Our target is the doublecortin domain of mouse retinitis pigmentosa 1-like 1 protein: RRLTLVKNGDPRRQQTVVLSHKNTRSLAAFLGKASELLRFPVKQVYTTRGKKVDSLQTLLDGPSVLVCAGNEAFRCLEME

We start from this antibody Fv: VH: QVQLQQSGPRLVRPSQTLSLTCAISGDSVSNTDFQWSWIRQSPSRGLEWLGRTFYVNTWFNDYAVSVKSRITVNPDTSRNQFTLQLNSVTPEDTALYYCARLDDNGNAYAFDYWGQGTLVTVSS VL: QSALTQPASVSGSPGQSITISCTGTSSDVGYLGYVSWYQQHPDKAPKVLLYDVSKRPSGVSSRFSGSKSGNTASLTISGLQAEDQADYHCSSYASGDTWVFGGGTKLTVL

The predicted pose of the binder on its target:
Amino acid sequence: RRLTLVKNGDPRRQQTVVLSHKNTRSLAAFLGKASELLRFPVKQVYTTRGKKVDSLQTLLDGPSVLVCAGNEAFRCLEME
Amino acid sequence: QVQLQQSGPRLVRPSQTLSLTCAISGDSVSNTDFQWSWIRQSPSRGLEWLGRTFYVNTWFNDYAVSVKSRITVNPDTSRNQFTLQLNSVTPEDTALYYCARLDDNGNAYAFDYWGQGTLVTVSS
Amino acid sequence: QSALTQPASVSGSPGQSITISCTGTSSDVGYLGYVSWYQQHPDKAPKVLLYDVSKRPSGVSSRFSGSKSGNTASLTISGLQAEDQADYHCSSYASGDTWVFGGGTKLTVL
């Protein structure tokens, strides 16, 4: 149960999160962990195609690569 | 309204530690949306980013390679301020020092509020 | 030595347009394209004019515009006014999570 988190607008900033009961307790708990791992305040999560992921269930059932953003719009940059 | 007020000595002798303080009003040093930086300006080098401190669930620091071995930037949440310490200074560290707020939220990557500046002279 | 190259000075007459260049490398201006511009009047701190190449903060005149091509960003000031006489600095986010600045450009309004 590993997800790759990529910073929106800076795709070289990425981290792997291992899903646990603690960090999947709520969407807020997940965003908190993502913020710490990526070193910026994550407020929105998207698929690599720019579809917003706005529930914990969608996040758990969704793709293995997620783009993490603050308040800015999704920005599709080349992935490494 | 956000204001950054600087303080610290204006004359420092070579080999000593340069210490400056930046007091914040209208915002919190622990505000997760912003990062707190030091930048200096000299005629020979222009503006030069030195480092930052910021809080996102824990405290982080980043420093410019040119000063990384000598610099510390510390937050002080009880006084709502952050400090610069630059060890083992030489006359090449003579510059106008600014503190500035970095808006890294939404990838703005811009310094939107600046302190008034402190001219620090390093000489014997 | 500044990391980004700007002309040392530019000049223009009131009402004209002028452009200031800022040239870097693929590690900064060409890296992610996060370029910002600052205006600095004598004895004052810099003030942000543009971020993310061309975006203006609230309160900044639309006379200030920005663009980028490859490793070069440009600031254009249209309708030049006497109060535009100042130093202008470009800055770029760089690989390695650092910031670099240009050497600055002194704008003289004739």
């Amino acid at each position: 149960r590993r997800l790759t988190l990529v910073k929106n607008g800076d795709p070289r900033r990425q981290q792997t999160v291992v899903l646990s009961h603690k960090n999947t307790r709520s969407l807020a708990a997940f965003l908190g962990k993502a913020s710490e791992l990526l070193r910026f305040p994550v407020k929105q999560v998207y698929t690599t195609r720019g579809k917003k992921v706005d529930s914990l269930q969608t996040l758990l059932d969704g793709p293995s690569v997620l783009v993490c953003a603050g308040n800015e719009a999704f920005r599709c940059l080349e992935m490494e | 309204q956000v204001q950054l007020q600087q303080s610290g000595p204006r004359l420092v002798r070579p080999s000593q530690t340069l210490s400056l303080t930046c007091a914040i009003s209208g915002d919190s040093v622990s505000n997760t949306d912003f990062q707190w930086s030091w930048i200096r300006q000299s005629p020979s080098r222009g503006l030069e980013w030195l480092g930052r401190t910021f809080y996102v669930n824990t405290w982080f620091n980043d420093y410019a390679v040119s000063v990384k071995s000598r610099i510390t930037v510390n937050p002080d949440t009880s006084r709502n301020q952050f400090t610069l310490q630059l060890n083992s200074v030489t006359p090449e560290d003579t510059a106008l020092y600014y503190c500035a707020r970095l808006d890294d939220n939404g990838n703005a990557y811009a310094f939107d509020y600046w302190g008034q500046g402190t001219l620090v002279t390093v000489s014997s | 030595q500044s990391a980004l190259t700007q002309p040392a000075s530019v000049s223009g007459s009131p009402g004209q347009s002028i452009t200031i260049s800022c040239t870097g490398t693929s590690s900064d201006v060409g890296y992610l394209g996060y370029v910002s511009w600052y205006q600095q009047h004598p004895d004052k701190a810099p003030k942000v004019l543009l971020y993310d190449v061309s975006k203006r903060p609230s309160g900044v005149s639309s006379r200030f515009s920005g663009s980028k091509s490859g490793n070069t960003a440009s600031l254009t000031i249209s309708g030049l006014q006497a109060e535009d006489q100042a130093d202008y600095h470009c800055s770029s986010y760089a690989s390695g999570d650092t910031w670099v600045f240009g050497g600055g450009t002194k704008l003289t309004v004739l």

The site on the target takes in a stretch from Lys7 to Arg13, a helix carrying Gly32, Ser35 and Glu36, the segment from Arg39 to Lys43, and a loop around Arg75. Antibody residues are marked VH or VL and numbered sequentially along each chain; unmarked residues are the target's. Every structure here is predicted, and every outcome is inferred from those predictions, with nothing measured. Each step is compared with the best design so far, the reference.

## Step 1

We begin with VH Phe60 to Trp and VL Tyr93 to Arg. The phenylalanine rests against Arg39, and the tyrosine hydrogen-bonds to Asp10 and Arg13.

The modelled interface improves, and this becomes the reference. The tryptophan still meets Arg39, while the arginine forms a salt bridge with Asp10, despite the like charge of nearby Lys7. Either the larger ring or the charge pair could be responsible.

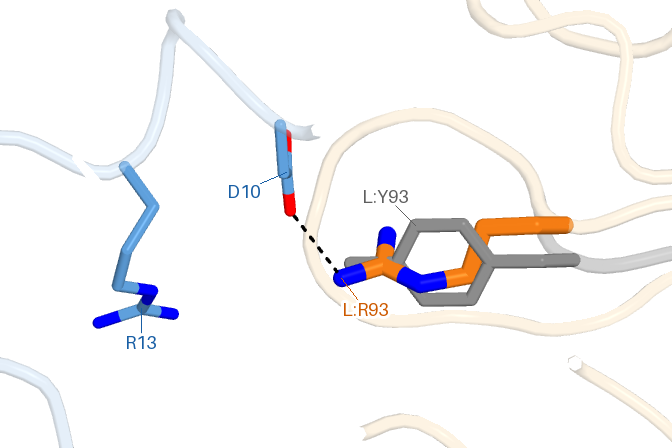
VL Tyr93 to Arg beside Asp10 and Arg13, with the old side chain gray, the new one orange and target residues blue. Throughout, dashed lines are the polar contacts of just the one model drawn; the description keeps to bonds found in a majority of the models.

## Step 2

Next come VH Trp60 to Phe, against Arg39, and VH Gly106 to Ser, which grazes Glu72.

The modelled interface deteriorates slightly, so the reference stays. The phenylalanine touches both Glu36 and Arg39, and the serine remains peripheral. A lost backbone hydrogen bond from VH Asp104 to Lys7 may contribute.

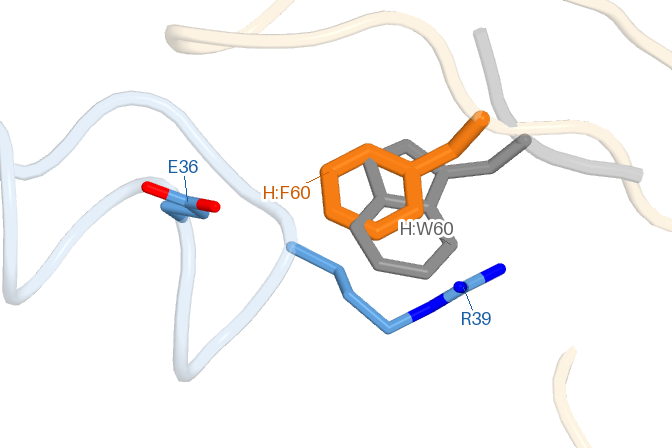
VH Trp60 to Phe, with Glu36 and Arg39.

## Step 3

Now take VH Thr32 to Ser, VH Trp60 to Phe and VL Leu32 to Val. The outgoing residues lie against Pro41, Arg39 and Asp10, respectively.

We see a slight improvement in the modelled interface, and all three carry forward. The phenylalanine keeps Arg39, while the serine and valine only brush the target. The benefit may be indirect, since VH Asn107 gains a hydrogen bond to the Asn8 backbone.

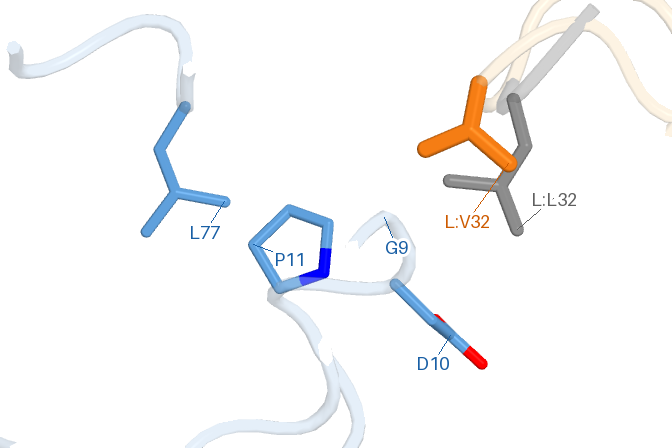
VL Leu32 to Val near Gly9, Asp10, Pro11 and Leu77.

## Step 4

This step combines VH Asp104 to Glu, VH Asp112 to Gly and VL Gly33 to Asn. Only the first has a steady contact, a salt bridge with Lys7.

The modelled interface deteriorates, and we keep the reference. The glutamate preserves the bridge and the asparagine reaches Glu78, but VH Asn107 releases Asn8. These contacts offer no clear explanation.

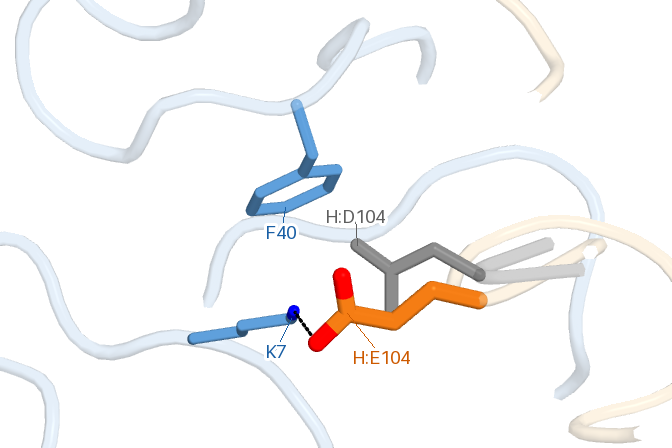
VH Asp104 to Glu, with Lys7 and Phe40.

## Step 5

Here we have VH Gly106 to Ser, VH Asn107 to Gly, VH Ala110 to Leu and VL Arg93 to Tyr. The glycine skims Glu72 and Arg75, the asparagine hydrogen-bonds to Lys7 and Asn8, the alanine has no steady partner, and the arginine pairs with Asp10.

Together they improve the modelled interface slightly, giving a new reference. The tyrosine hydrogen-bonds to Asp10, and the VH replacements make little or no contact. Elsewhere, VL Ser95 bonds to Arg12 and the VL Val32 backbone to Arg75. Removing a positive charge near Lys7 might help, though arginine was itself part of an earlier improvement.

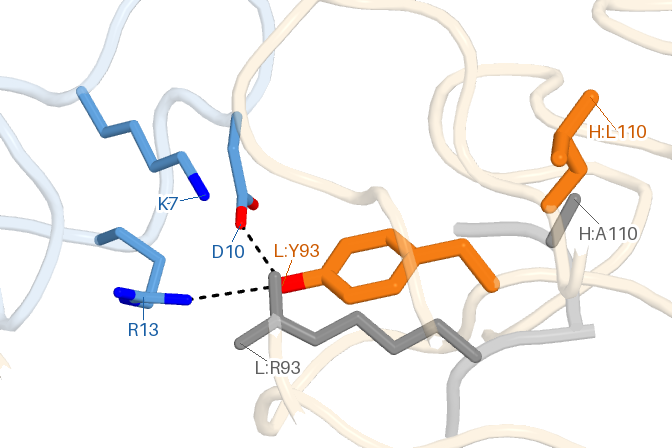
VL Arg93 to Tyr and VH Ala110 to Leu, with Lys7, Asp10 and Arg13.

## Step 6

Consider VH Gln35 to Asn, VH Thr58 to Lys, VH Asp104 to Phe and VH Ala108 to Pro. The first two brush Arg39 and Glu36, respectively, the aspartate's backbone bonds to Lys7, and the alanine makes no lasting contact.

The result is a poorer modelled interface, and nothing is kept. The phenylalanine lies against Lys7 and Phe40, the others have no steady partners, and VL Tyr31 loses its hydrogen bonds. Plausibly, the lysine prefers an acidic neighbour to a bulky ring.

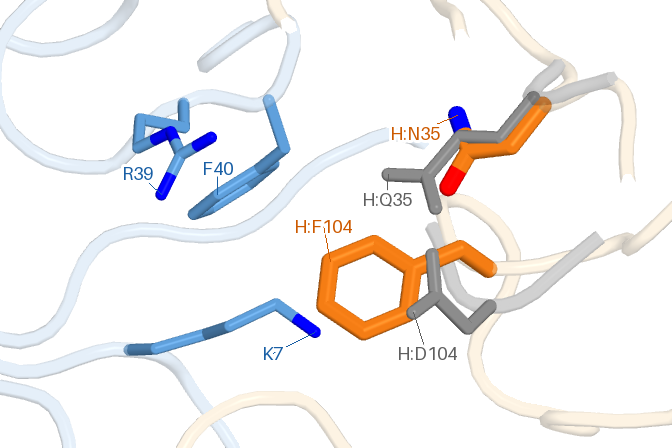
VH Asp104 to Phe and VH Gln35 to Asn, with Lys7, Arg39 and Phe40.

## Step 7

We turn to VL Tyr31 to Ala and VL Tyr93 to Asp. Both tyrosines hydrogen-bond to Asp10; the first also covers Pro11 and bonds to the Arg12 backbone.

The modelled interface deteriorates, leaving the reference in place. The alanine retains only Arg12. The aspartate bridges to Arg12 but sits close to Asp10, so lost ring packing and charge repulsion are both likely costs.

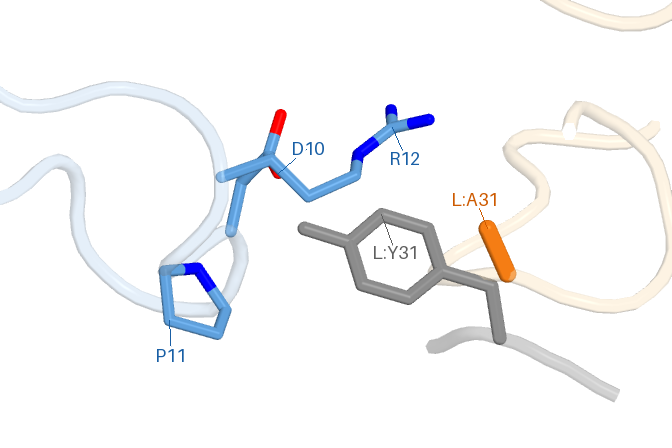
VL Tyr31 to Ala beside Asp10, Pro11 and Arg12.

## Step 8

The replacements are VH Val56 to Ser, VH Asp104 to Thr, VL Tyr31 to Val and VL Tyr34 to Asn. The original valine sits against Ser35, Arg39 and Phe40, and the aspartate bonds to Lys7. Between them, the tyrosines cover Gly9 through Arg12, plus Arg75.

This time the modelled interface deteriorates sharply, and the set is dropped. The serine finds hydrogen bonds to the target backbone, but the other new residues hardly reach the target. Shorter side chains probably cannot cover the surface that the tyrosines did.

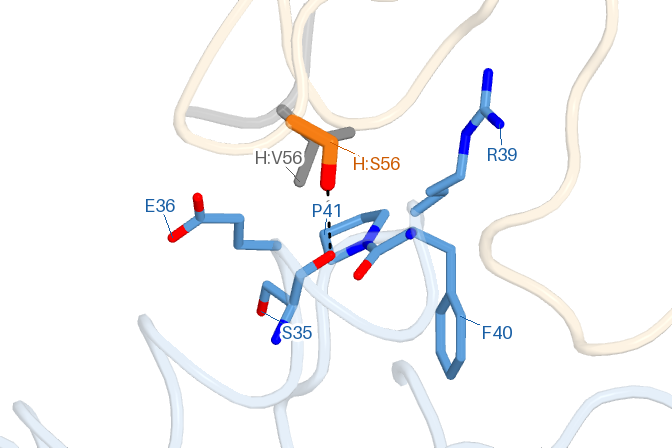
VH Val56 to Ser among Ser35, Glu36, Arg39, Phe40 and Pro41.

## Step 9

What about VH Gln35 to Asn and VH Ala108 to Pro on their own? Only the glutamine touches the target, lightly, at Arg39.

The modelled interface is essentially unchanged, and the reference stands. Neither new residue makes steady contact. That points to the lysine or phenylalanine as the trouble in step 6.

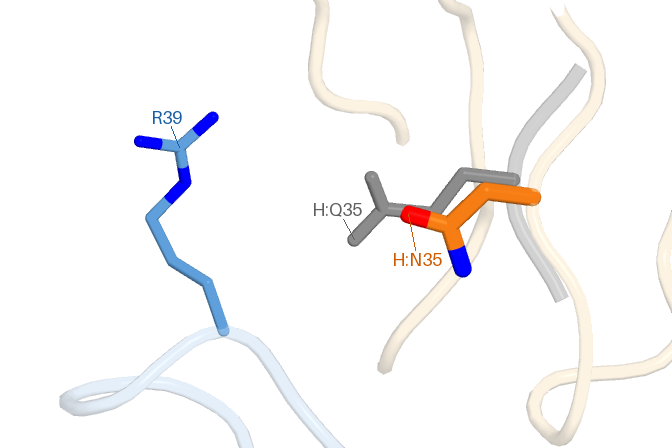
VH Gln35 to Asn, with Arg39.

## Step 10

Now we make VH Ser32 to Ile, VL Tyr31 to Leu, VL Val32 to His and VL Asp52 to Gln. The serine grazes Pro41, the tyrosine spans Asp10 through Arg12, the valine meets Arg75 and Leu77, and the aspartate bridges to Arg75.

A large deterioration of the modelled interface follows, and none is retained. The antibody cannot be placed reliably, so we cannot read new contacts. Losing VL Tyr31 is a suspect shared with steps 7 and 8.

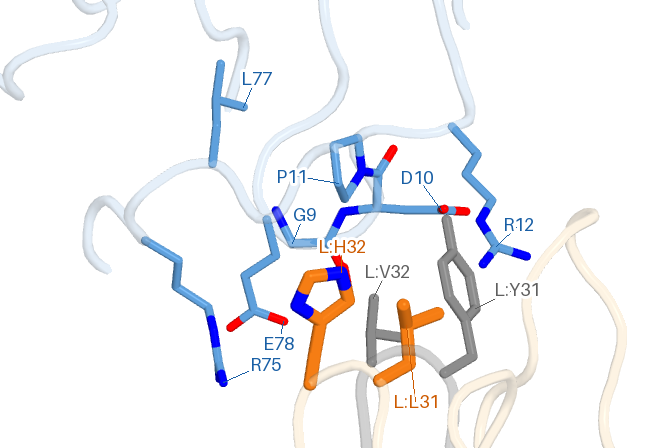
VL Val32 to His and VL Tyr31 to Leu, with Gly9 through Arg12, Arg75, Leu77 and Glu78.

## Step 11

Next are VH Val56 to Ile, VH Asn57 to Thr, VH Leu102 to Met and VH Ser106 to Tyr. The valine contacts Ser35, Arg39 and Phe40, and the asparagine bonds to the Gly32 backbone. The leucine has no steady partner, and the serine skims Glu72.

The modelled interface deteriorates, so these are discarded. The isoleucine adds Pro41, the threonine bonds to Glu36 instead of Gly32, and the other two add nothing. VL loses contacts with Arg12 and Arg13, but the cause remains uncertain.

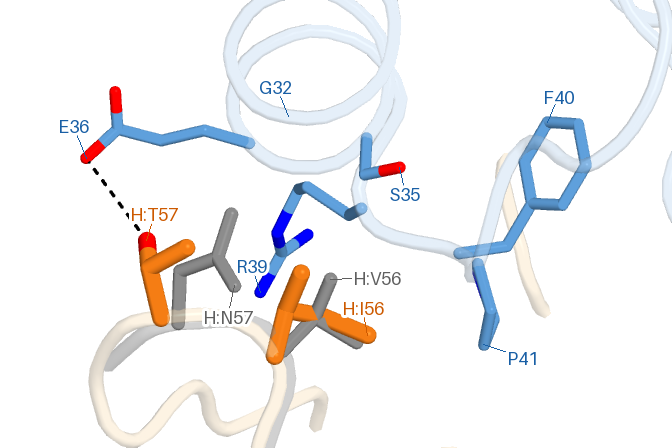
VH Val56 to Ile and VH Asn57 to Thr, with Gly32, Ser35, Glu36 and Arg39 through Pro41.

## Step 12

Take VH Tyr55 to Phe, VH Asp103 to Asn, VH Asp104 to Glu and VH Tyr109 to Gln. The first two lack steady contacts; the latter two hydrogen-bond to Lys7.

We get a worse modelled interface and stay with the reference. The glutamate bridges to Lys7 and Arg13, while the glutamine scarcely reaches Lys7. Perhaps the added salt bridges cannot make up for the missing tyrosine.

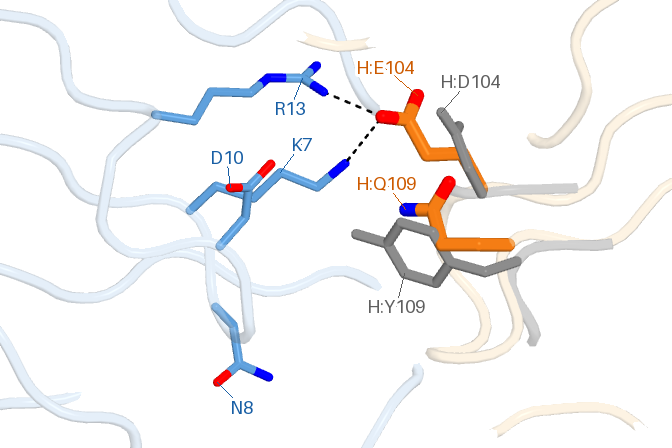
VH Asp104 to Glu and VH Tyr109 to Gln, with Lys7, Asn8, Asp10 and Arg13.

## Step 13

This step brings VH Phe34 to Leu, VH Thr58 to Lys and VL Ala94 to Glu. Only the threonine meets the target, faintly, at Glu36.

The modelled interface holds about level, and the reference remains. None of the new residues engages the target steadily. With the lysine tolerated here, VH Phe104 becomes the likeliest cause in step 6.

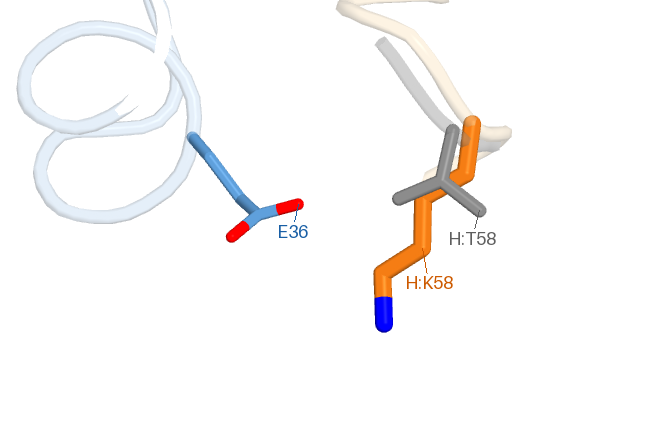
VH Thr58 to Lys, with Glu36.

## Step 14

Here we try VH Val56 to Ile, VH Asn57 to Arg, VH Phe60 to Trp and VL Asp52 to Glu. The VH trio contacts Gly32, Ser35, Arg39 and Phe40, and the aspartate pairs with Arg75.

On balance the modelled interface is no better or worse, so the reference is retained. The VH replacements keep those partners and add Pro41, while the glutamate loses Arg75. Either that bridge is dispensable or the extra packing offsets its loss.

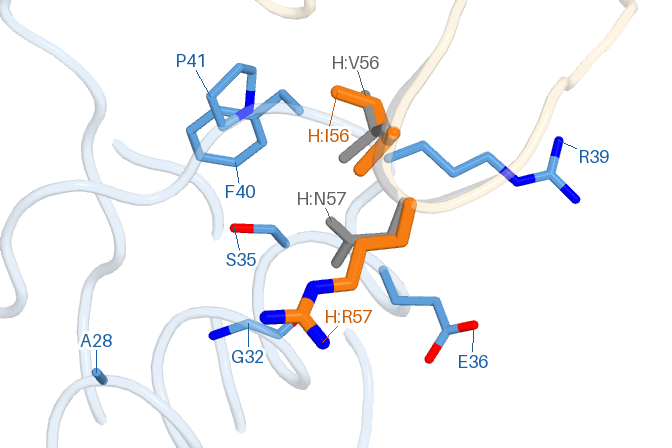
VH Val56 to Ile and VH Asn57 to Arg, with Ala28, Gly32, Ser35, Glu36 and Arg39 through Pro41.

## What the predictions favor

The best design overall comes from step 5: VH: QVQLQQSGPRLVRPSQTLSLTCAISGDSVSNSDFQWSWIRQSPSRGLEWLGRTFYVNTWFNDYAVSVKSRITVNPDTSRNQFTLQLNSVTPEDTALYYCARLDDNSGAYLFDYWGQGTLVTVSS VL: QSALTQPASVSGSPGQSITISCTGTSSDVGYVGYVSWYQQHPDKAPKVLLYDVSKRPSGVSSRFSGSKSGNTASLTISGLQAEDQADYHCSSYASGDTWVFGGGTKLTVL

It differs from the start by VH Thr32 to Ser, VH Gly106 to Ser, VH Asn107 to Gly, VH Ala110 to Leu and VL Leu32 to Val. Its modelled interface is far better than the starting one, though predicted with only moderate confidence.

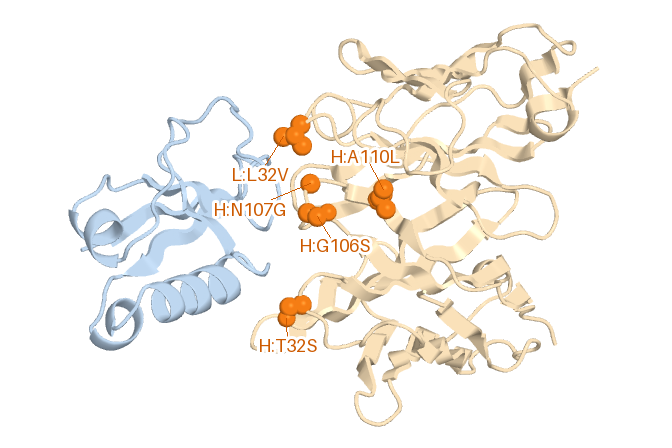
The whole final complex, with the target pale blue, the antibody pale orange and side chains that differ from the start as orange spheres.

The predictions favor tyrosines at VL 31, 34 and 93, offering both rings and hydrogen bonds to the loop from Gly9 to Arg12. Near Lys7, they favor VH Asp104 and VH Tyr109. Around Arg39, they favor aromatic residues at VH 54 and 60 and a branched hydrophobic one at VH 56. Aspartates at VH 33, VH 62, VL 52 and VL 97 match Lys43, Arg39, Arg75 and Arg13, respectively.

Because replacements came in groups, advice on single positions is inference. Still, the predictions argue against shrinking those tyrosines, placing an acid beside Asp10, or replacing VH Asp104, even when the exchange offers a new salt bridge.